# Shaping a minibinder against a bS18 acetyltransferase

The target is the [ribosomal protein bS18]-alanine N-acetyltransferase of Erysipelothrix sp., or possibly one domain of it. The binding site spans a helix, several strands and the loops around them.

Target sequence: MDLTINDLDSIMELEVSLFEKPYTRDDYVFLLSDNPHIIAKKLTVNETLIGYGVIQFLYNSANLLTIGIKQDYQSQGYGRKLLLELIEAMKKREVNEIFLEVRVSNQRAINLYKSLGFKENRLRKNYYGNEDGIEMIRKEVENHE

Starting minibinder, 63 residues long: MNLTKEEREEAIEELVDRYLAVHPDFEITDEGRETAERLMDMFGLEEEYDKDFFFELIEERLQ

This is the structural model for those sequences.
């Protein structure tokens, strides 16, 4: 399902609960206000927002800006499901490289990304201010045809 | 993101136009500059050149 500006209050509730340095309300207004370079997806249970992800794409390249799953729904495959939806949306747009950053301490997220074909590319020293980040890249596999 | 110099400049120009559409009263103050630069960092436009080009275009648009 598409994440839209109508989800803004629910996004902010989850964002501040999930991230040490959350994006701001104004950031989400910018991302979700009819932006042609943004794909944003959500997951709901009984109309309650339980997960969201935002990806930016330009030309053949994309950057996963954020992905979050409500705490009670974590470790149940929802993060994988949402990430696969974003990857498929990028494939449909002929994006062949997806970049992301992740805290070096977030081994659970790193393992999830690796399981979906992301590989560590470089260390981003002090990227988060209080912690190093790892840049990871997923490259789309070309067909033999 | 792996963008050519031309692709980066085109992306920055489009970002300028979109940013001013969302923030029509934007002013180049210390606070305004910091806010815009954080958005650029979010989009991976982190280099000094990227930011210099962004504000050059902003000044042209605000004339």
């Amino acid at each position: 399902m598409d994440l839209t500006i109508n989800d803004l209050d629910s996004i902010m509730e989850l964002e501040v609960s999930l991230f040490e340095k959350p994006y701001t309300r104004d950031d989400y207004v910018f991302l979700l206000s009819d932006n042609p370079h943004i794909i944003a997806k959500k997951l709901t249970v009984n109309e309650t927002l339980i997960g969201y992800g935002v990806i930016q794409f330009l030309y053949n390249s994309a950057n996963l800006l954020t992905i979050g799953i409500k705490q009670d729904y974590q470790s149940q495959g929802y993060g994988r499901k949402l990430l696969l939806e974003l990857i498929e949306a990028m494939k449909k747009r002929e994006v062949n490289e997806i970049f992301l950053e992740v805290r070096v301490s977030n081994q659970r997220a790193i393992n999830l990304y690796k399981s979906l074909g992301f590989k560590e590319n470089r260390l981003r020293k002090n990227y988060y201010g209080n912690e190093d980040g790892i840049e990871m890249i997923r490259k789309e596999v070309e067909n033999h045809e | 993101m792996n963008l050519t110099k031309e692709e980066r400049e085109e992306a920055i120009e489009e970002l300028v136009d979109r940013y001013l559409a969302v923030h029509p009263d934007f002013e180049i103050t210390d606070e305004g500059r910091e806010t815009a630069e954080r958005l650029m960092d979010m989009f991976g436009l982190e280099e000094e050149y990227d930011k210099d080009f962004f504000f050059e275009l902003i000044e042209e648009r605000l004339q």

At the outset, the binder's first helix runs past target Y59, H37 and F30, while its second lies against target Y23, D27, F30, L31, Q56 and L65. Every structure and outcome here is a prediction, and none comes from measurement. Swaps always refer to binder residues, and each candidate is built from and compared with the best design so far.

## 1. H23F

What happens when H23F puts phenylalanine in the loop after the first helix? Predicted affinity rises. The histidine has no lasting contact, whereas F23 rests against target D26, V29 and F30. Its nonpolar ring probably covers this patch of helix better. Although binder N2 loses a hydrogen bond to target E97, the swap is kept.

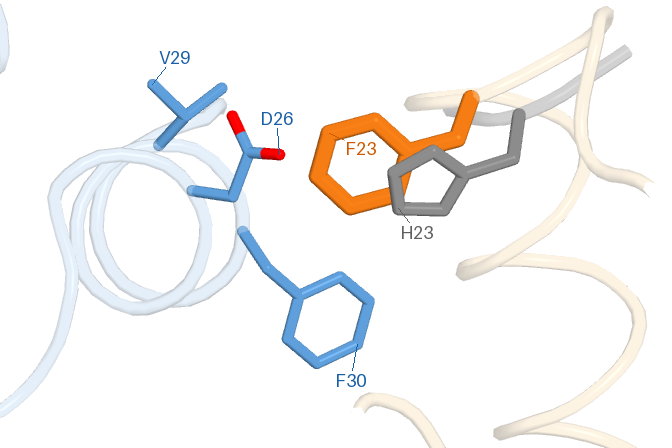
H23F beside target D26, V29 and F30, with the old side chain gray, the new one orange and target residues blue. In every panel, a dashed line is a polar contact in that particular model; the discussion ignores those that don't recur across predictions.

## 2. A11S

Does adding a hydroxyl to the first helix with A11S matter? The candidate ranks about the same and is set aside. Alanine only grazes target L58, and serine only grazes target L58 and Y59, so the hydroxyl seems to find no useful partner.

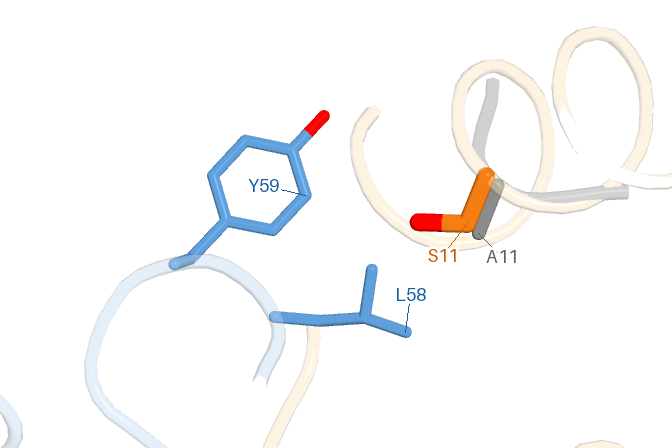
A11S with target L58 and Y59.

## 3. A11K/R18I/R38M

How does A11K/R18I/R38M, which alters both interface helices, fare? It ranks far worse, and the binder cannot be placed reliably. The swaps remove the arginine lying against target F30, N35 and P36 and the one paired with target D27, and put a long, charged lysine at a position near target L58. Any of these could contribute.

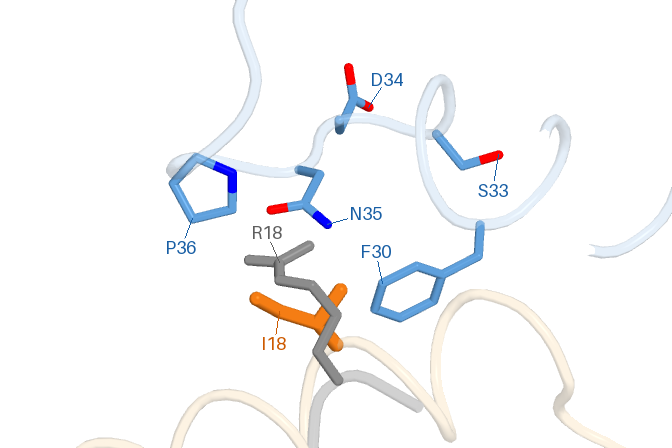
R18I with target F30, D34, N35 and P36.

## 4. L3E/L15I/R18V

What follows when L3E/L15I/R18V adds a charge to the opening loop and two beta-branched residues to the first helix? Predicted affinity falls sharply. Binder position 3 loses target Y59, and position 15 loses target F30. V18 still meets target F30 and N35, but gives up P36 and the hydrogen bond to D34's backbone. Binder M1 also sheds contacts, suggesting a general loosening.

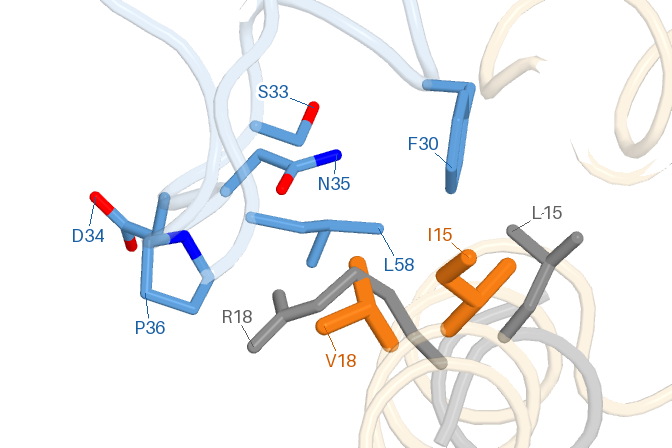
R18V and L15I with target F30, N35, P36 and L58.

## 5. R18S/F23N

What do the small polar side chains of R18S/F23N do to the first helix and the loop beyond it? The modelled interface deteriorates badly. Of arginine's partners, S18 retains only target F30, while N23 loses the ring's hold on target D26, V29 and F30. Both swaps probably uncover nonpolar surface, though their shares cannot be separated.

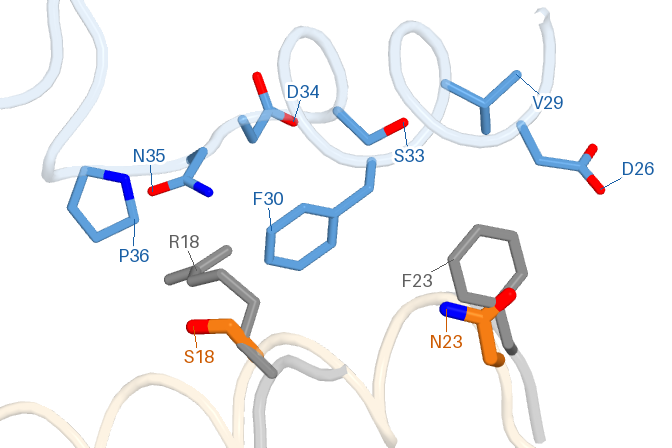
R18S and F23N with target D26, V29, F30, N35 and P36.

## 6. A11L/R38Q

Where does A11L/R38Q lead, with more bulk in the first helix and one less charge in the second? Predicted affinity decreases. L11 now leans on target L58, but neutral Q38 cannot form arginine's salt bridge with target D27. The lost pairing may outweigh the added packing, or leucine may itself fit poorly.

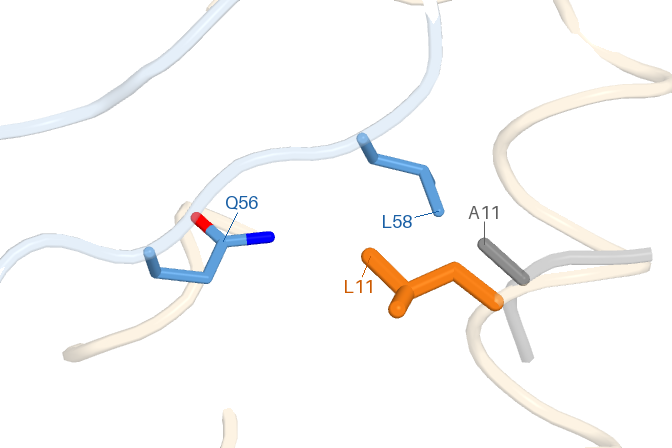
A11L with target Q56 and L58.

## 7. E7Q

Does neutralizing a glutamate early in the first helix with E7Q make a difference? Predicted affinity hardly moves, and the best design so far stands. Both side chains lie against target Y59, a contact that apparently depends more on their similar shape than on charge.

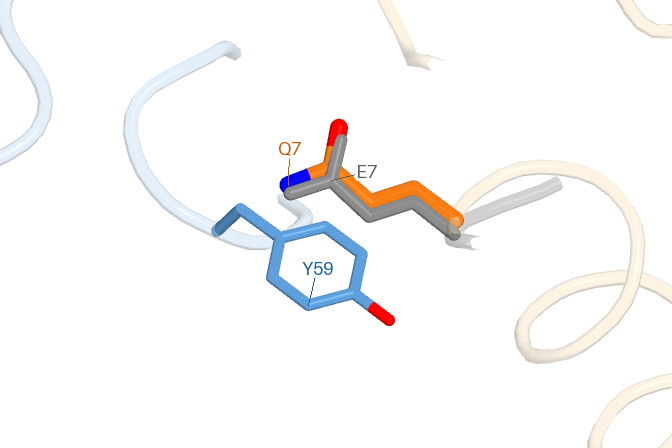
E7Q next to target Y59.

## 8. F43T/E46D

What about F43T/E46D, which shortens side chains in the second helix and the following loop? The candidate ranks worse. Binder F43 spans target F30, L31, Q56 and L65, of which threonine reaches only Q56. D46 preserves the salt bridge with target R124, so the missing ring is the likelier cause, though neither swap is tested alone.

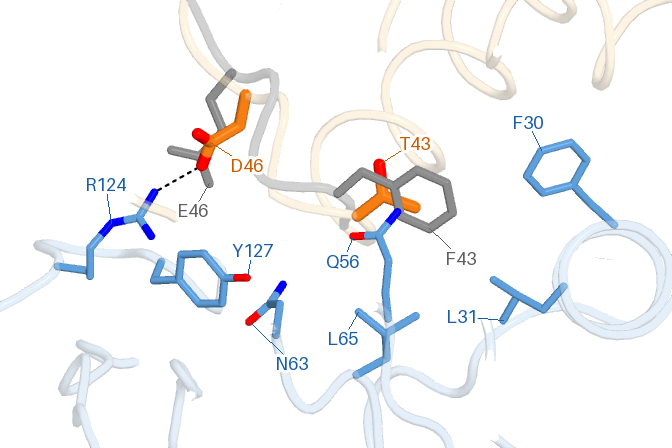
F43T and E46D with target F30, L31, Q56, L65 and R124.

## 9. E7Q/V16A/L39I

How do the modest helix swaps E7Q/V16A/L39I add up? The modelled interface improves, and all three are carried forward. I39 keeps leucine's contact with target F30 and adds D27, Q7 stays on target Y59, and position 16 has no steady contact either way. Binder M42 and F43 lose target L31 and L65, respectively. E7Q alone changes little, which points toward the other swaps or the combination.

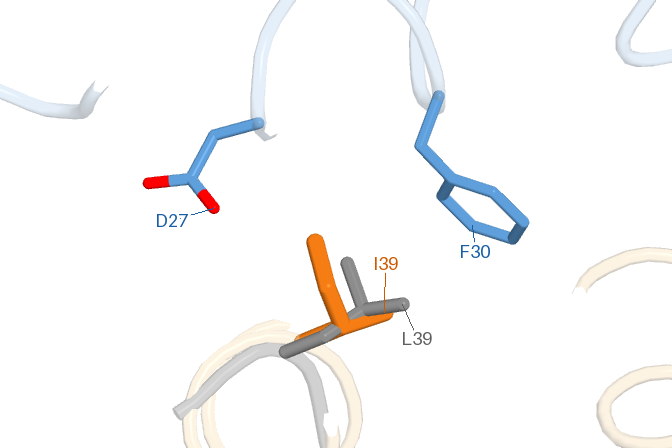
L39I with target D27 and F30.

## 10. N2D/V22N/G44L

What comes of N2D/V22N/G44L, which changes two loops and the end of the first helix? Predicted affinity falls. L44 gains packing against target N63 and F99, but D2 loses the hydrogen bond to target E97, whose charge may repel it. N22 still touches target F30, although a polar amide probably suits that ring less well than valine does.

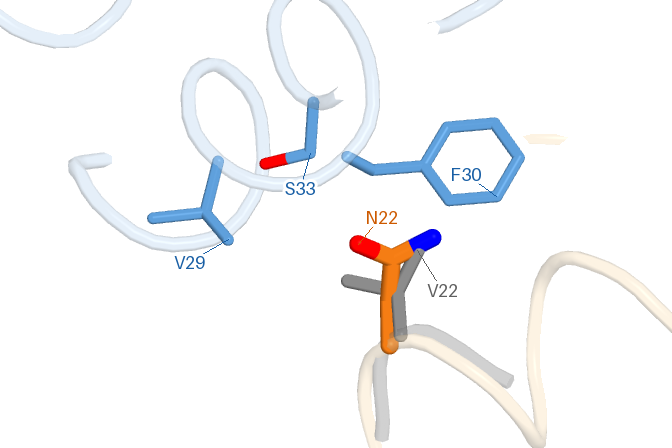
V22N with target V29, F30 and S33.

## 11. I39V

Does trimming one carbon from the second helix with I39V register? The ranking is essentially unchanged, so isoleucine stays. Valine keeps target F30 and lets go of target D27. This suggests that the extra contact seen in candidate 9 is not enough to explain that gain.

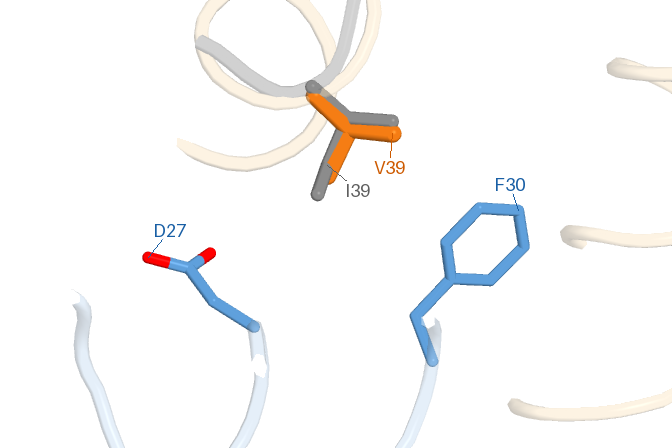
I39V with target D27 and F30.

## 12. L3I/Q7E

What if L3I/Q7E reshapes a side chain in the opening loop and restores the nearby glutamate? Predicted affinity stays level, and neither swap is adopted. Both positions remain against target Y59, which seems to tolerate these similarly sized neighbors.

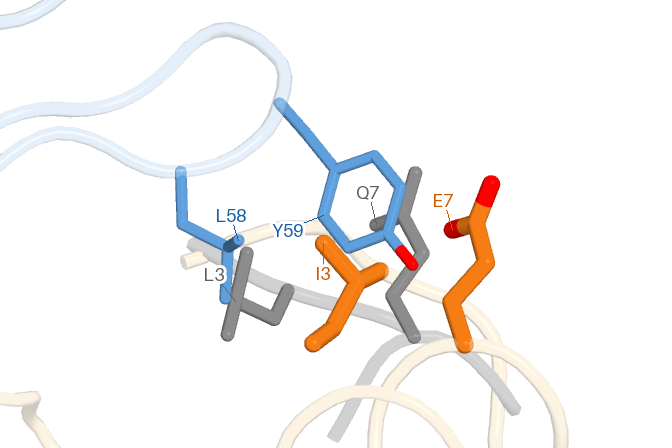
L3I and Q7E with target L58 and Y59.

## 13. A11S/R18L

How does the first helix respond to A11S/R18L? Predicted affinity increases, making this the best design so far. L18 keeps target F30 and P36, while giving up N35 and the hydrogen bond to D34's backbone. S11 settles against target L58, and binder V22 gains target V29 and S33.

Leucine may succeed by combining nonpolar bulk with a strong preference for helices. Isoleucine, valine and serine offer less of one or both, though each appears at position 18 only alongside other swaps.

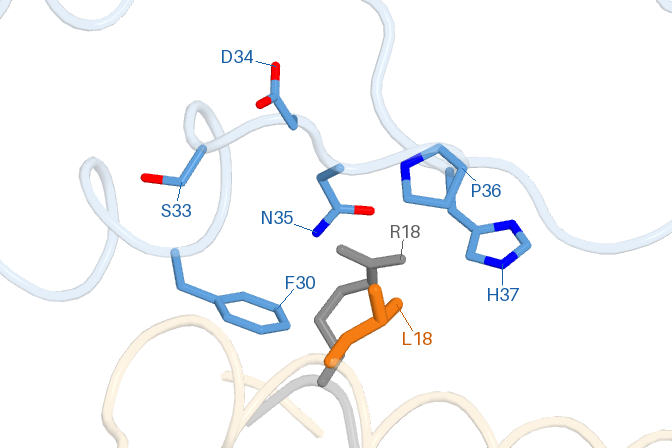
R18L with target F30, D34, N35 and P36.

## 14. Y19W/F23I/R38E

What is the effect of Y19W/F23I/R38E, which enlarges one ring, removes another and reverses a charge? The candidate ranks far worse. In the first helix, W19 keeps tyrosine's contact with target F30, but loop residue I23 loses target D26, V29 and F30. In the second helix, E38 sets a negative charge beside target D27, probably turning attraction into repulsion.

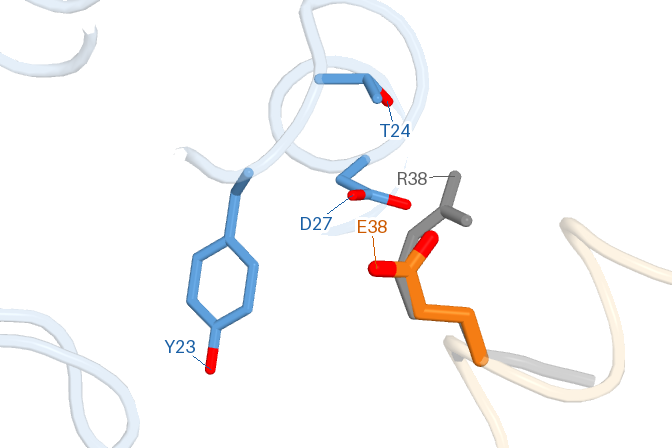
R38E with target Y23, T24 and D27.

## 15. I28F/T35G/D50E

What happens with I28F/T35G/D50E, spread over a loop and the second and third helices? The candidate ranks better, and all three swaps are kept. The contacts do not explain why: positions 28 and 50 have no steady target partner, and position 35 only brushes target D27 before and after. An effect on the binder's own fold is possible.

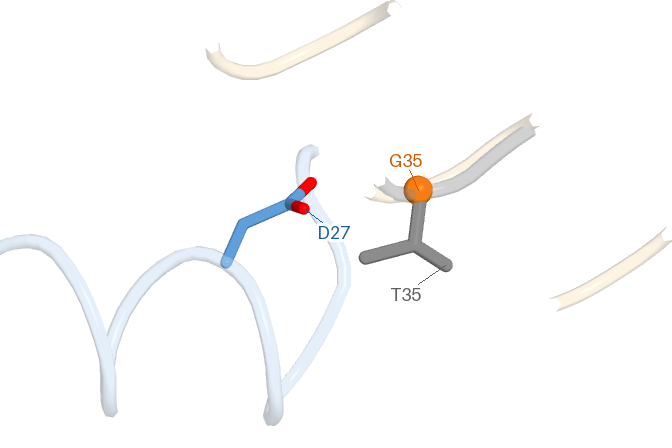
T35G near target D27.

## 16. N2K

How does a positive charge in the opening loop, from N2K, play out? Predicted affinity is about the same, and asparagine stays. Lysine forms a salt bridge with target E97, replacing asparagine's hydrogen bonds and packing with that residue. The trade appears to be even.

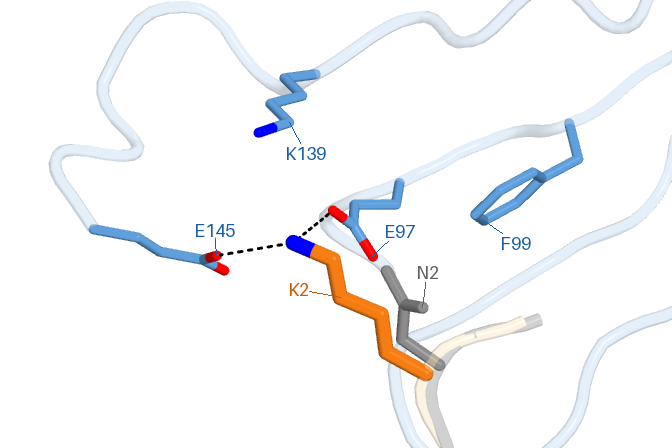
N2K with target E97 and F99.

## 17. S11A

What does returning to alanine in the first helix with S11A do? The modelled interface holds steady, and serine is retained. Either residue sits against target L58. Together with candidate 2, this suggests that the hydroxyl is dispensable and that R18L supplies the gain in candidate 13.

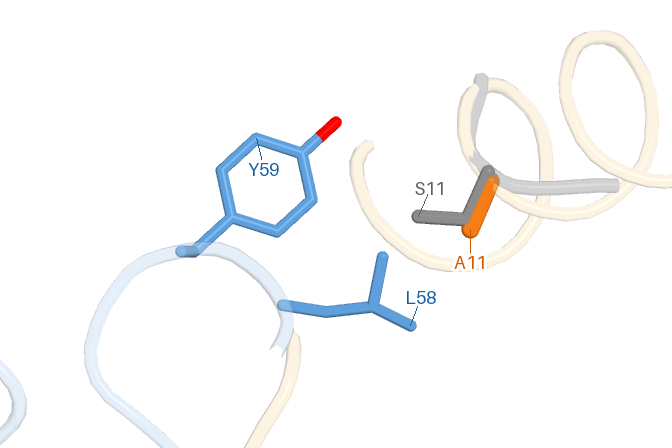
S11A with target L58 and Y59.

## 18. L3F/L15H/F23L

How does L3F/L15H/F23L fare, redistributing rings across the first helix and its flanking loops? Predicted affinity falls steeply, and no dependable binding arrangement emerges. Beforehand, binder L3 touches target L58 and Y59, while binder L15 and F23 both meet target F30. Disturbing both patches may be too much, but the new contacts are too uncertain to single out a cause.

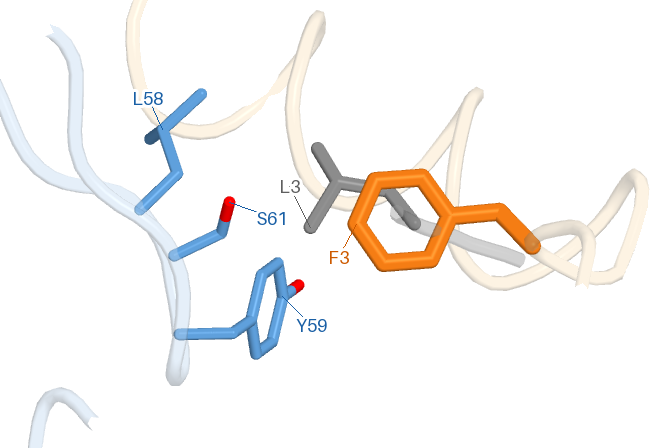
L3F with target L58, Y59 and S61, with the variant overlaid on the earlier design's pose.

## 19. L3Q/S11G/L15I

What results from L3Q/S11G/L15I in the opening loop and first helix? The modelled interface deteriorates, so the swaps are dropped. Q3 keeps target Y59 but exchanges packing against target L58 for a hydrogen bond to its backbone. G11 only skims target L58 and Y59, and I15 scarcely reaches target F30, echoing candidate 4. The new polar contact apparently cannot offset the thinner packing.

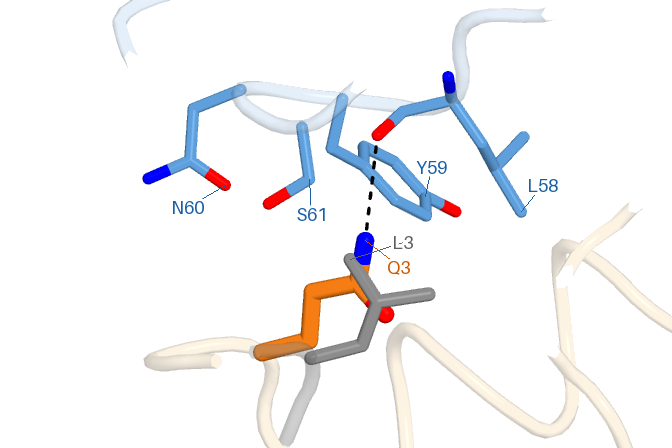
L3Q with target L58, Y59, N60 and S61.

## The final design and what this target wants

The best design overall is candidate 15, which ranks far better than the start and has a confidently predicted interface. It carries E7Q/A11S/V16A/R18L/H23F/I28F/T35G/L39I/D50E.

Final sequence: MNLTKEQREESIEELADLYLAVFPDFEFTDEGREGAERIMDMFGLEEEYEKDFFFELIEERLQ

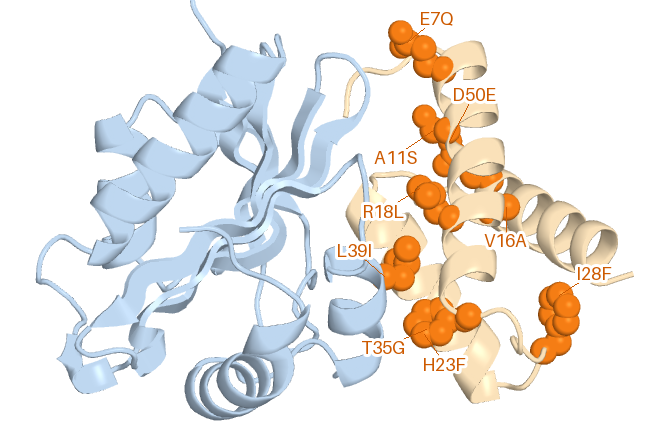
The whole final complex, with the target pale blue, the binder pale orange and side chains that differ from the start as orange spheres.

Above all, the predictions favor a largely nonpolar cradle around target F30, built from binder L15, L18, Y19, V22, F23, I39 and F43. Phenylalanine at 23 has the most direct support, followed by leucine at 18. Combined swaps also point to leucine at 15 and a large ring at 43, while position 39 accepts isoleucine or valine.

A second patch, around target L58 and Y59, takes binder M1, leucine or isoleucine at 3, glutamate or glutamine at 7, and alanine or serine at 11. Among polar contacts, the predictions favor arginine at 38 facing target D27, and accept asparagine or lysine at 2 facing target E97. Binder E10, E14, M42 and E46 meet target Y59, H37, Y23 and R124, respectively, though their individual worth is untested.

The predictions argue against small or beta-branched residues at 18, giving up the ring at 23 or 43, replacing leucine at 15, polar residues at 3, and removing or reversing the charge at 38. These cautions all come from combined swaps, so each is less certain than the overall preference for covering target F30 while keeping the surrounding charges complementary.